A lysine stands out on one helical face of the target, its positive charge one turn from an aspartate and right beside a hydrophobic isoleucine. The target is a RelE/ParE family toxin of a type II toxin-antitoxin system from Xanthomonadales, and the binder is a 117-residue nanobody.

Target sequence: MVVRYTDEAKIDLAQIIRFRIEQPLPDPVGFVRSLRQKITHLYAIDHPGRKGRVSGTTEWVLTGLPYIAVFRRDGDELKIFRVLHGARRWPTK

Starting nanobody: EVQLVESGGGLVQPGGSLTLSCAASGFTFSSTNMAWYRQAPGKKRELVAFITNGGIPLYMDSVKGRFTISRDNAKNSVYLQMNSLRAEDTAVYYCAALDIDWIPFSWGQGTLVTVSS

Modelled complex:
């Protein structure tokens, strides 16, 4: 079971860290770890998610956290394309 | 052994420019996210900029538009171009190697940047 993050998803996580530092909010790095742990858990239980806004993708609402993971299953791995705040407008245009 | 060695610090006038370099060894550099941090006298170490292993940068608001982070995976090096320097940029600058959670697992010894009239 392998979870792989695209460069875009890595930048999404880094932007969450930057946001939490600049507010400030506590434990910016630990918060991102909790998001990643939730994604790993949803994959482990084979949670179905919902059909993604982008064709060919699925979305998980990360319950208890205000974020959505956008992903696709590619064989034996899970590919994470984005990690976005749930109220955020996306995709733009 | 993981090593990060910063260089390029020095004394510069306000509005001036410096380029910092960080030479890395002892780990797979091309798969590792990197960052620059800085620590001013009497203050906590703070993030300046991130760069992914693929070369995509992210900047703190205080330096955006003035600093540029870059990397050269062939030379195992990360750089910080600092332009339009201000007195508040005076600090020891540290290169950091980051794990998948963006947590530093190694630091350099730092290079001092002093911005003074």
């Amino acid at each position: 079971m392998v979870v792989r993050y695209t460069d875009e998803a890595k930048i999404d996580l880094a932007q969450i860290i930057r946001f939490r530092i600049e507010q400030p909010l506590p434990d910016p790095v630990g918060f991102v770890r909790s998001l990643r742990q939730k994604i790993t858990h949803l994959y482990a239980i084979d949670h179905p998610g919902r059909k993604g806004r982008v064709s060919g993708t699925t979305e998980w609402v990360l319950t208890g956290l205000p974020y959505i993971a956008v992903f696709r299953r590619d064989g034996d791995e899970l590919k994470i394309f984005r990690v976005l705040h749930g109220a955020r407008r996306w995709p733009t245009k | 052994e993981v090593q990060l060695v910063e260089s390029g610090g020095g004394l510069v006038q306000p509005g001036g420019s410096l380029t910092l370099s960080c030479a890395a060894s002892g780990f797979t550099f091309s798969s590792t996210n990197m960052a620059w941090y800085r620590q001013a006298p009497g203050k906590k170490r703070e993030l300046v900029a991130f760069i992914t292993n693929g070369g995509i940068p992210l900047y703190m608001d205080s330096v955006k538009g003035r600093f540029t982070i870059s990397r050269d995976n062939a030379k195992n090096s990360v750089y910080l171009q600092m332009n339009s320097l201000r007195a508040e940029d005076t600090a020891v600058y540290y290169c950091a190697a980051l794990d998948i959670d963006w947590i530093p697992f190694s630091w350099g010894q730092g290079t001092l940047v002093t911005v003074s009239s």

All structures and outcomes here are computed predictions, untested by experiment. Numbering runs sequentially along each chain rather than by an antibody scheme, and substitutions are always in the binder.

## Mutant 1, in CDR3

Carrying Ile100Val and Trp102Ile, the binder is predicted to attach about as firmly as the start. Neither design can be placed reliably on the target, so contacts explain nothing here. The start is retained.

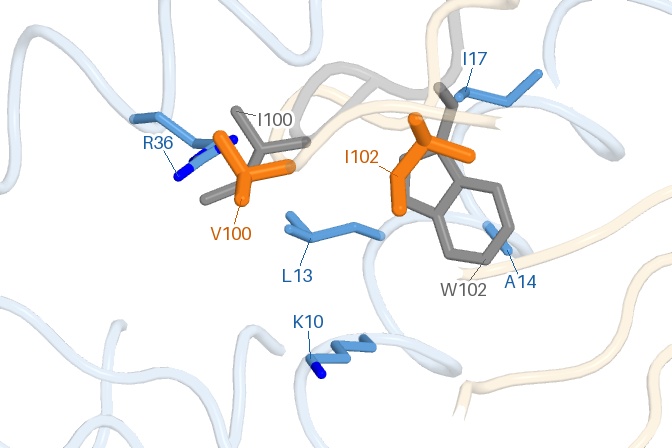
Trp102Ile and Ile100Val, with old side chains gray, new ones orange, and target Lys10, Leu13, Ala14, Ile17 and Arg36 blue. The close-ups each come from a single predicted structure, whose polar contacts are dashed; the text follows the consensus of the predictions, so the two can differ.

## Mutant 2, in CDR2

Asn53Asp and Ile56Ala together give a far tighter predicted binder, now with a defined position on the target. Asp53 forms a salt bridge with target Lys10, despite the like charge of target Asp7 nearby, and Ala56 rests against target Ile11. The new charge, the smaller side chain or both may be responsible. Both substitutions are carried forward.

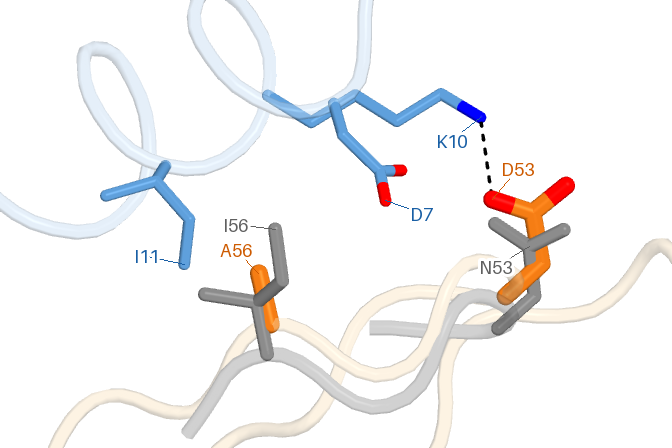
Asn53Asp and Ile56Ala with target Asp7, Lys10 and Ile11.

## Mutant 3, in CDR2

The Thr52Arg and Asp53Glu changes sharply decrease predicted affinity, leaving no dependable binding mode. Thr52 normally hydrogen-bonds to target Asp7 and contacts target Ile11, while Asp53 pairs with target Lys10. Longer side chains may not fit this close arrangement.

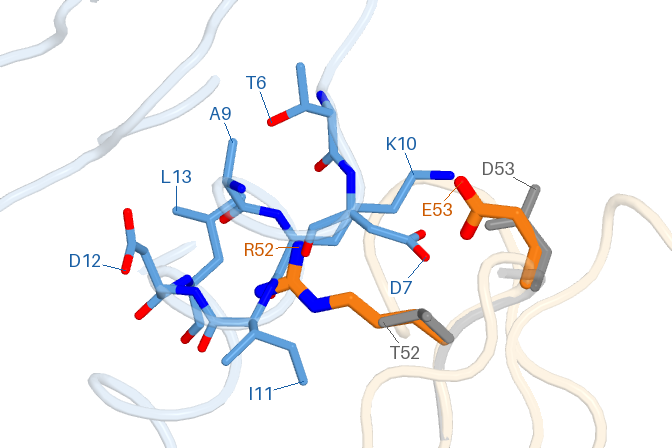
Thr52Arg and Asp53Glu, overlaid on the earlier pose, with target Asp7, Lys10 and Ile11.

## Mutant 4, in CDR3

Introduced into the best design so far, Ile103Phe tightens modelled binding. Both side chains contact target Val29, but elsewhere binder Leu58 gains target Ile11, Ile100 reaches target Lys10, and Trp102 hydrogen-bonds to that lysine's backbone. The larger ring may seat the whole interface better. Phe103 is kept.

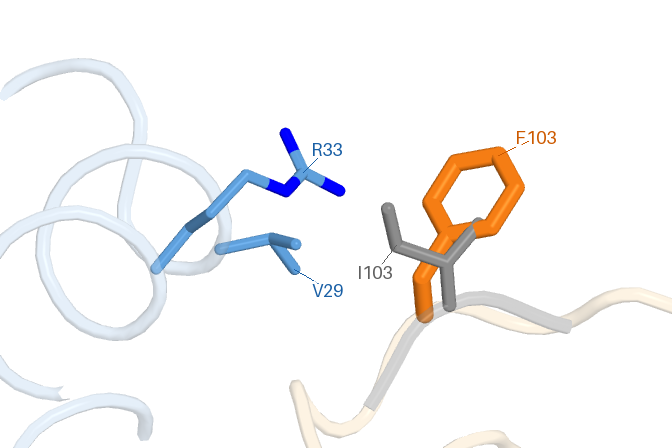
Ile103Phe with target Val29 and Arg33.

## Mutant 5, in CDR2 and CDR3

Phe50Val with Asp101Pro yields a binder expected to grip far less firmly, and its placement becomes uncertain. Phe50 covers target Ala14 and Ile17, and Asp101 forms salt bridges with target Arg33 and Arg36. Valine offers less surface, while proline removes the charge and constrains the loop. Either could account for the loss.

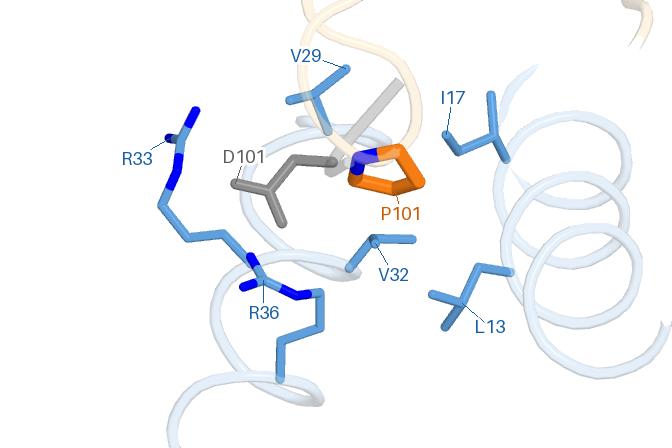
Asp101Pro, overlaid on the earlier pose, with target Val29, Val32, Arg33 and Arg36.

## Mutant 6, in CDR3

With Trp102Phe, binding is expected to decrease. Phenylalanine still lies against target Lys10, Leu13, Ala14 and Ile17, but the hydrogen bond to the lysine's backbone disappears, as does binder Ile100's contact with that lysine. This suggests that tryptophan's ring NH contributes something beyond hydrophobic bulk.

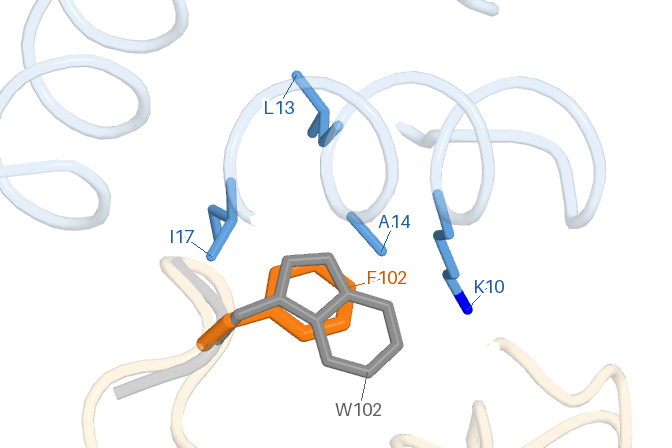
Trp102Phe with target Lys10, Leu13, Ala14 and Ile17.

## Mutant 7, in CDR3

Carrying Pro104Arg, the binder is predicted to attach much less firmly. Neither residue contacts the target consistently, yet the binder shifts. Its Phe50 trades target Ile17 for Lys10 and Ile11, and its Ala56 and Leu58 lose target Ile11 and Ala14, respectively. Proline probably acts indirectly, by shaping CDR3.

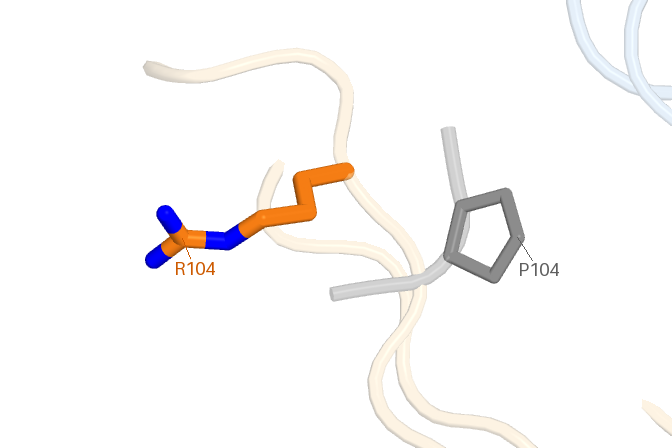
Pro104Arg, with the old binder overlaid on the new pose and no target residue near enough to draw.

## Mutant 8, in CDR2

Leu58Thr gives a far looser predicted binder. Leucine spans target Ile11, Ala14, Gln15 and Arg18, whereas threonine reaches only Ala14 and Arg18. Binder Tyr59 also loses its backbone hydrogen bond to that arginine, although binder Asp61 gains a salt bridge to it. Threonine appears too short and polar for this patch.

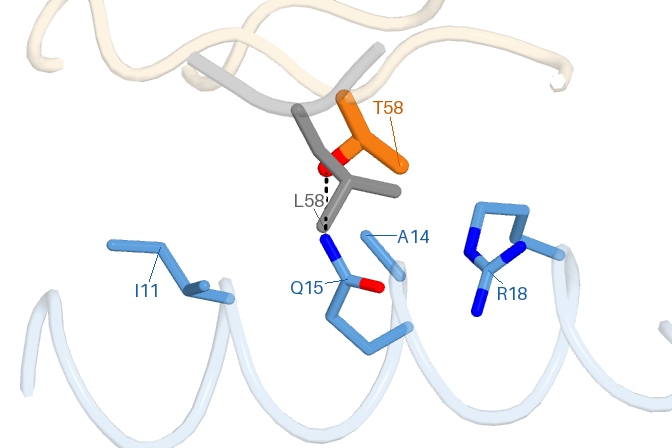
Leu58Thr with target Ile11, Ala14, Gln15 and Arg18.

## Mutant 9, in CDR2 and CDR3

The Gly54Thr and Asp101Trp changes greatly reduce computed affinity, and no reliable complex emerges. Gly54 only grazes target Asp7 but may allow a turn that threonine resists. Tryptophan, bulky and neutral, cannot replace the salt bridges to target Arg33 and Arg36.

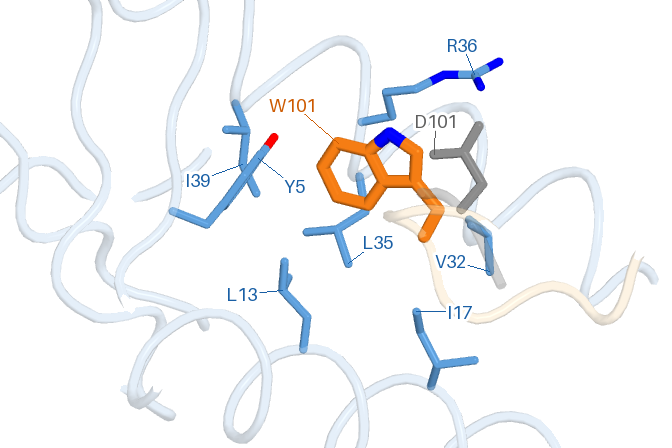
Asp101Trp with target Tyr5, Leu13, Ile17, Val32 and Arg36.

## Mutant 10, in CDR3

Built into the best design so far, Ile100Leu and Trp102Thr loosen modelled binding severely. Leu100 exchanges target Tyr5 for Leu13 and adds a backbone hydrogen bond to target Arg36. Thr102, however, makes no lasting contact, and binder Phe50 loses target Ile17. The missing tryptophan ring is the likelier cause, though it is not isolated here.

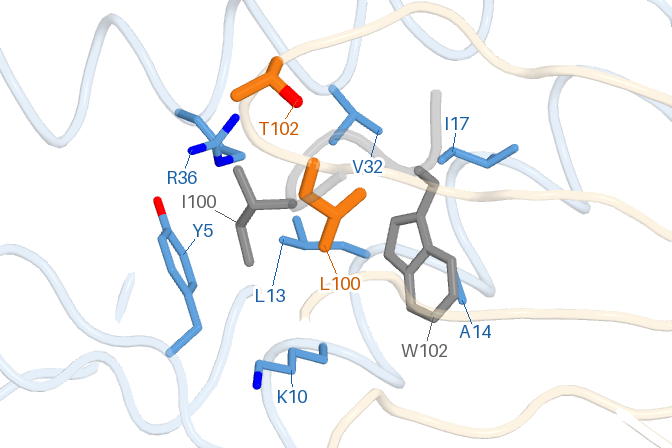
Ile100Leu and Trp102Thr with target Tyr5, Lys10, Leu13, Ile17 and Arg36.

## Mutant 11, in CDR2 and CDR3

Phe50Tyr with Ile100Ala yields a binder predicted to grip more firmly. Tyr50 covers target Ala14 and Ile17 just as phenylalanine does. Ala100 merely brushes target Arg36, giving up isoleucine's packing against target Tyr5, Lys10 and Arg36. These contacts do not explain the gain. Both substitutions are carried forward.

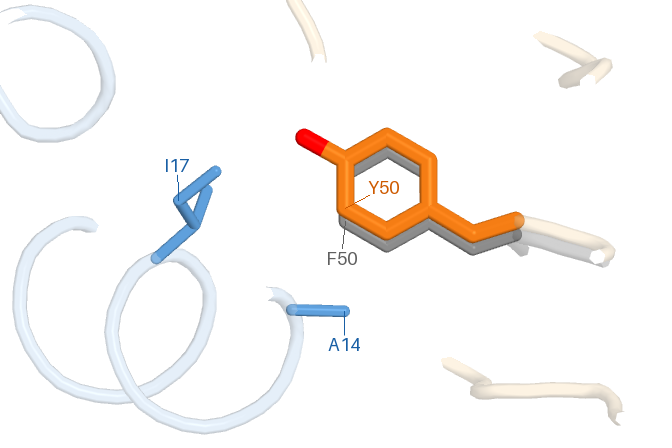
Phe50Tyr with target Ala14 and Ile17.

## Mutant 12, in CDR2 and CDR3

With Tyr50Thr and Trp102Gln, binding is expected to fall steeply, and the binder finds no clear position. The two original rings both lie against target Ala14 and Ile17. Smaller, polar replacements probably cover this hydrophobic surface poorly.

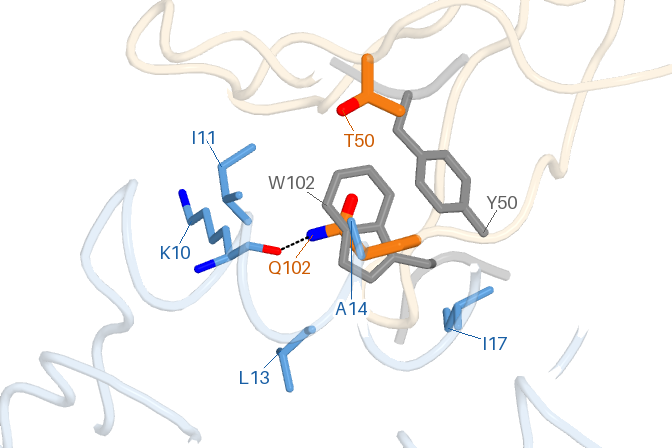
Trp102Gln and Tyr50Thr with target Lys10, Ile11, Leu13, Ala14 and Ile17.

## Mutant 13, in CDR2

Carrying Leu58Tyr, the binder is predicted to attach far less firmly, with no trustworthy placement. Tyrosine may be too large for leucine's place among target Ile11, Ala14, Gln15 and Arg18. Together with the threonine mutant, this suggests a preference for a medium-sized hydrophobic side chain.

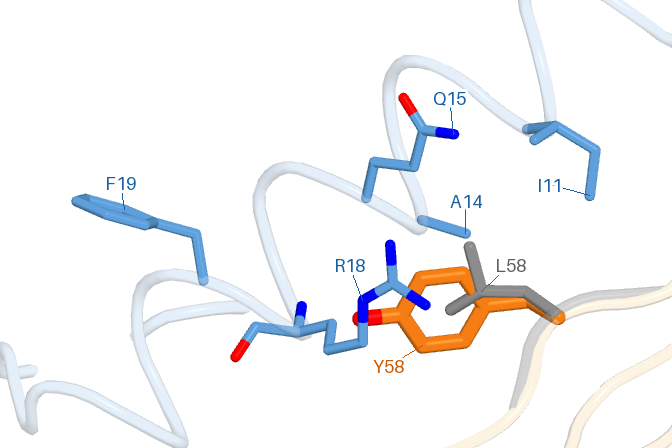
Leu58Tyr, overlaid on the earlier pose, with target Ile11, Ala14, Gln15, Arg18 and Phe19.

## Mutant 14, in CDR2 and CDR3

Tyr50Phe and Asp101Glu give a much looser predicted binder of uncertain orientation. Glutamate keeps the charge that pairs with target Arg33 and Arg36 but carries it farther out, while the ring over target Ala14 and Ile17 loses its hydroxyl. This mutant cannot separate the two effects.

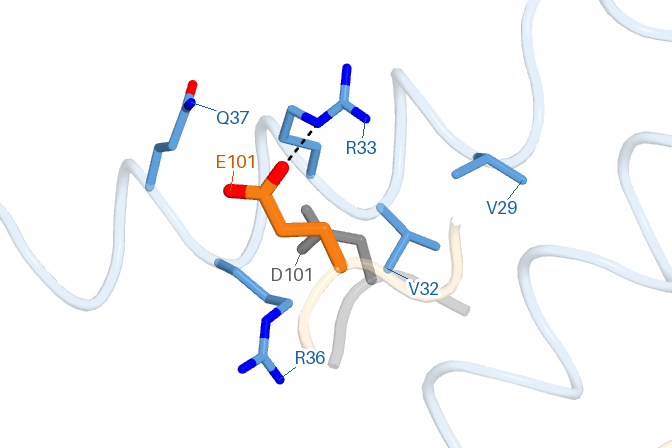
Asp101Glu with target Val29, Val32, Arg33, Arg36 and Gln37.

## Mutant 15, in CDR2

On its own, Tyr50Phe greatly decreases computed affinity. The ring still meets target Ala14 and Ile17, but binder Trp102 loses target Leu13 and its hydrogen bond to target Lys10. The hydroxyl may help position the tryptophan, at least when residue 100 is alanine. This substitution could also account for the previous mutant's loss.

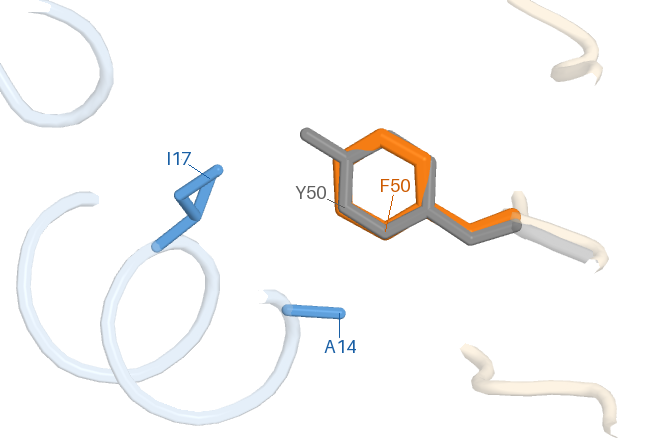
Tyr50Phe with target Ala14 and Ile17.

## Mutant 16, in CDR2 and CDR3

Placed in the best design so far, Tyr50Phe and Asp101Ile loosen predicted binding drastically. Phe50 moves from target Ala14 and Ile17 to Ile11. Ile101 forfeits the arginine salt bridges and only skims target Ile17, and binder Met60 loses target Ile21. The interface appears to slip, but Tyr50Phe is costly alone, so isoleucine's share is unclear.

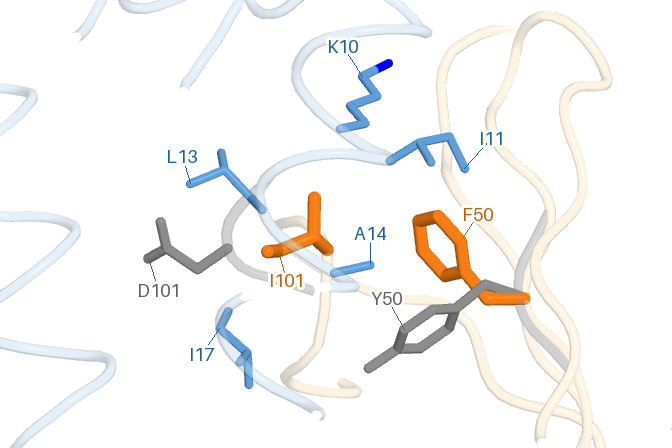
Asp101Ile and Tyr50Phe, with the old binder overlaid on the new pose, beside target Ile11, Ala14 and Ile17.

## Mutant 17, in CDR2 and CDR3

Asp53Gly with Asp101Arg yields a binder expected to grip far more weakly, without a settled position. Glycine cannot form the salt bridge to target Lys10, and arginine would bring positive charge toward target Arg33 and Arg36. Lost charge complementarity is a plausible reason.

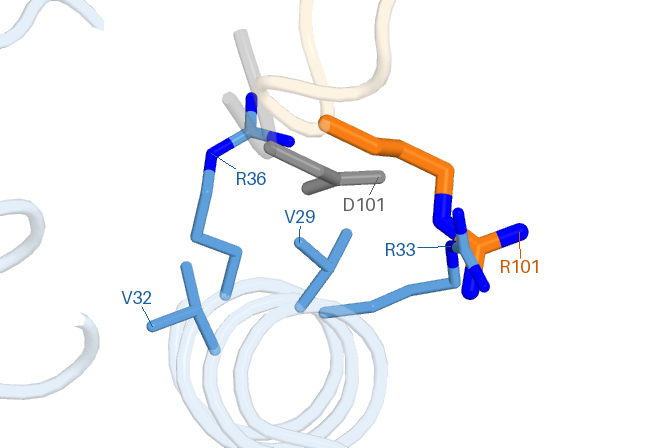
Asp101Arg, overlaid on the earlier pose, with target Val29, Val32, Arg33 and Arg36.

## Mutant 18, in CDR2

With Gly55Tyr and Tyr59Asp, binding is expected to drop sharply, and the complex is poorly defined. Gly55 lightly touches target Asp7, and Tyr59 bonds to target Arg18 through its own backbone, so side-chain contacts explain little. Either substitution might distort CDR2.

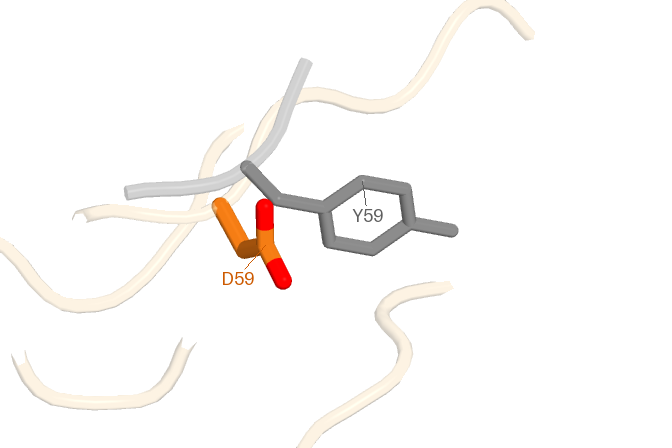
Tyr59Asp, with no target residue near enough to draw.

## What the target favors

The best design overall is mutant 11, which carries Phe50Tyr, Asn53Asp, Ile56Ala, Ile100Ala and Ile103Phe. It is predicted to bind far better than the start, through a confidently modelled interface.

Final sequence: EVQLVESGGGLVQPGGSLTLSCAASGFTFSSTNMAWYRQAPGKKRELVAYITDGGAPLYMDSVKGRFTISRDNAKNSVYLQMNSLRAEDTAVYYCAALDADWFPFSWGQGTLVTVSS

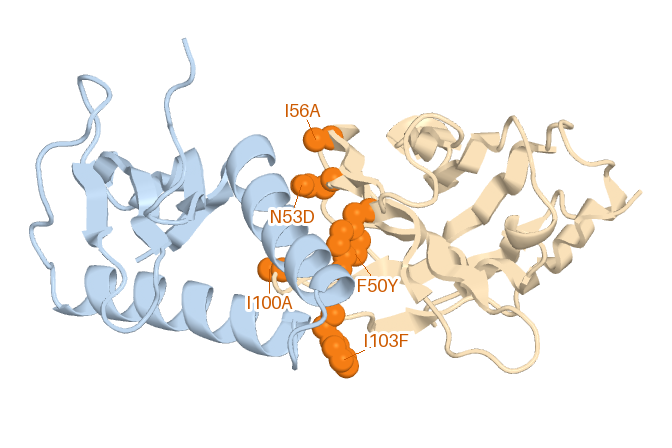
The final complex, with the target pale blue, the binder pale orange and side chains that differ from the start as orange spheres.

The predictions favor a hydrophobic center on the binder. Tyr50 and Trp102 cover target Ala14 and Ile17, and each outperforms phenylalanine, so their polar groups appear to matter. Leu58 suits the patch from target Ile11 to Arg18, and Phe103 does better than isoleucine at target Val29.

Around this center, the favored design pairs Asp53 with target Lys10, Thr52 with target Asp7, and Asp101 with target Arg33 and Arg36, and it accommodates alanine at binder positions 56 and 100. None of these positions is tested alone, so their individual contributions are less certain.

The predictions argue against shrinking the rings at binder positions 50 and 102, placing a small polar or bulky aromatic residue at 58, and replacing Pro104 with arginine. More tentatively, they discourage disturbing the binder's Asp53, Asp101 or CDR2 glycines.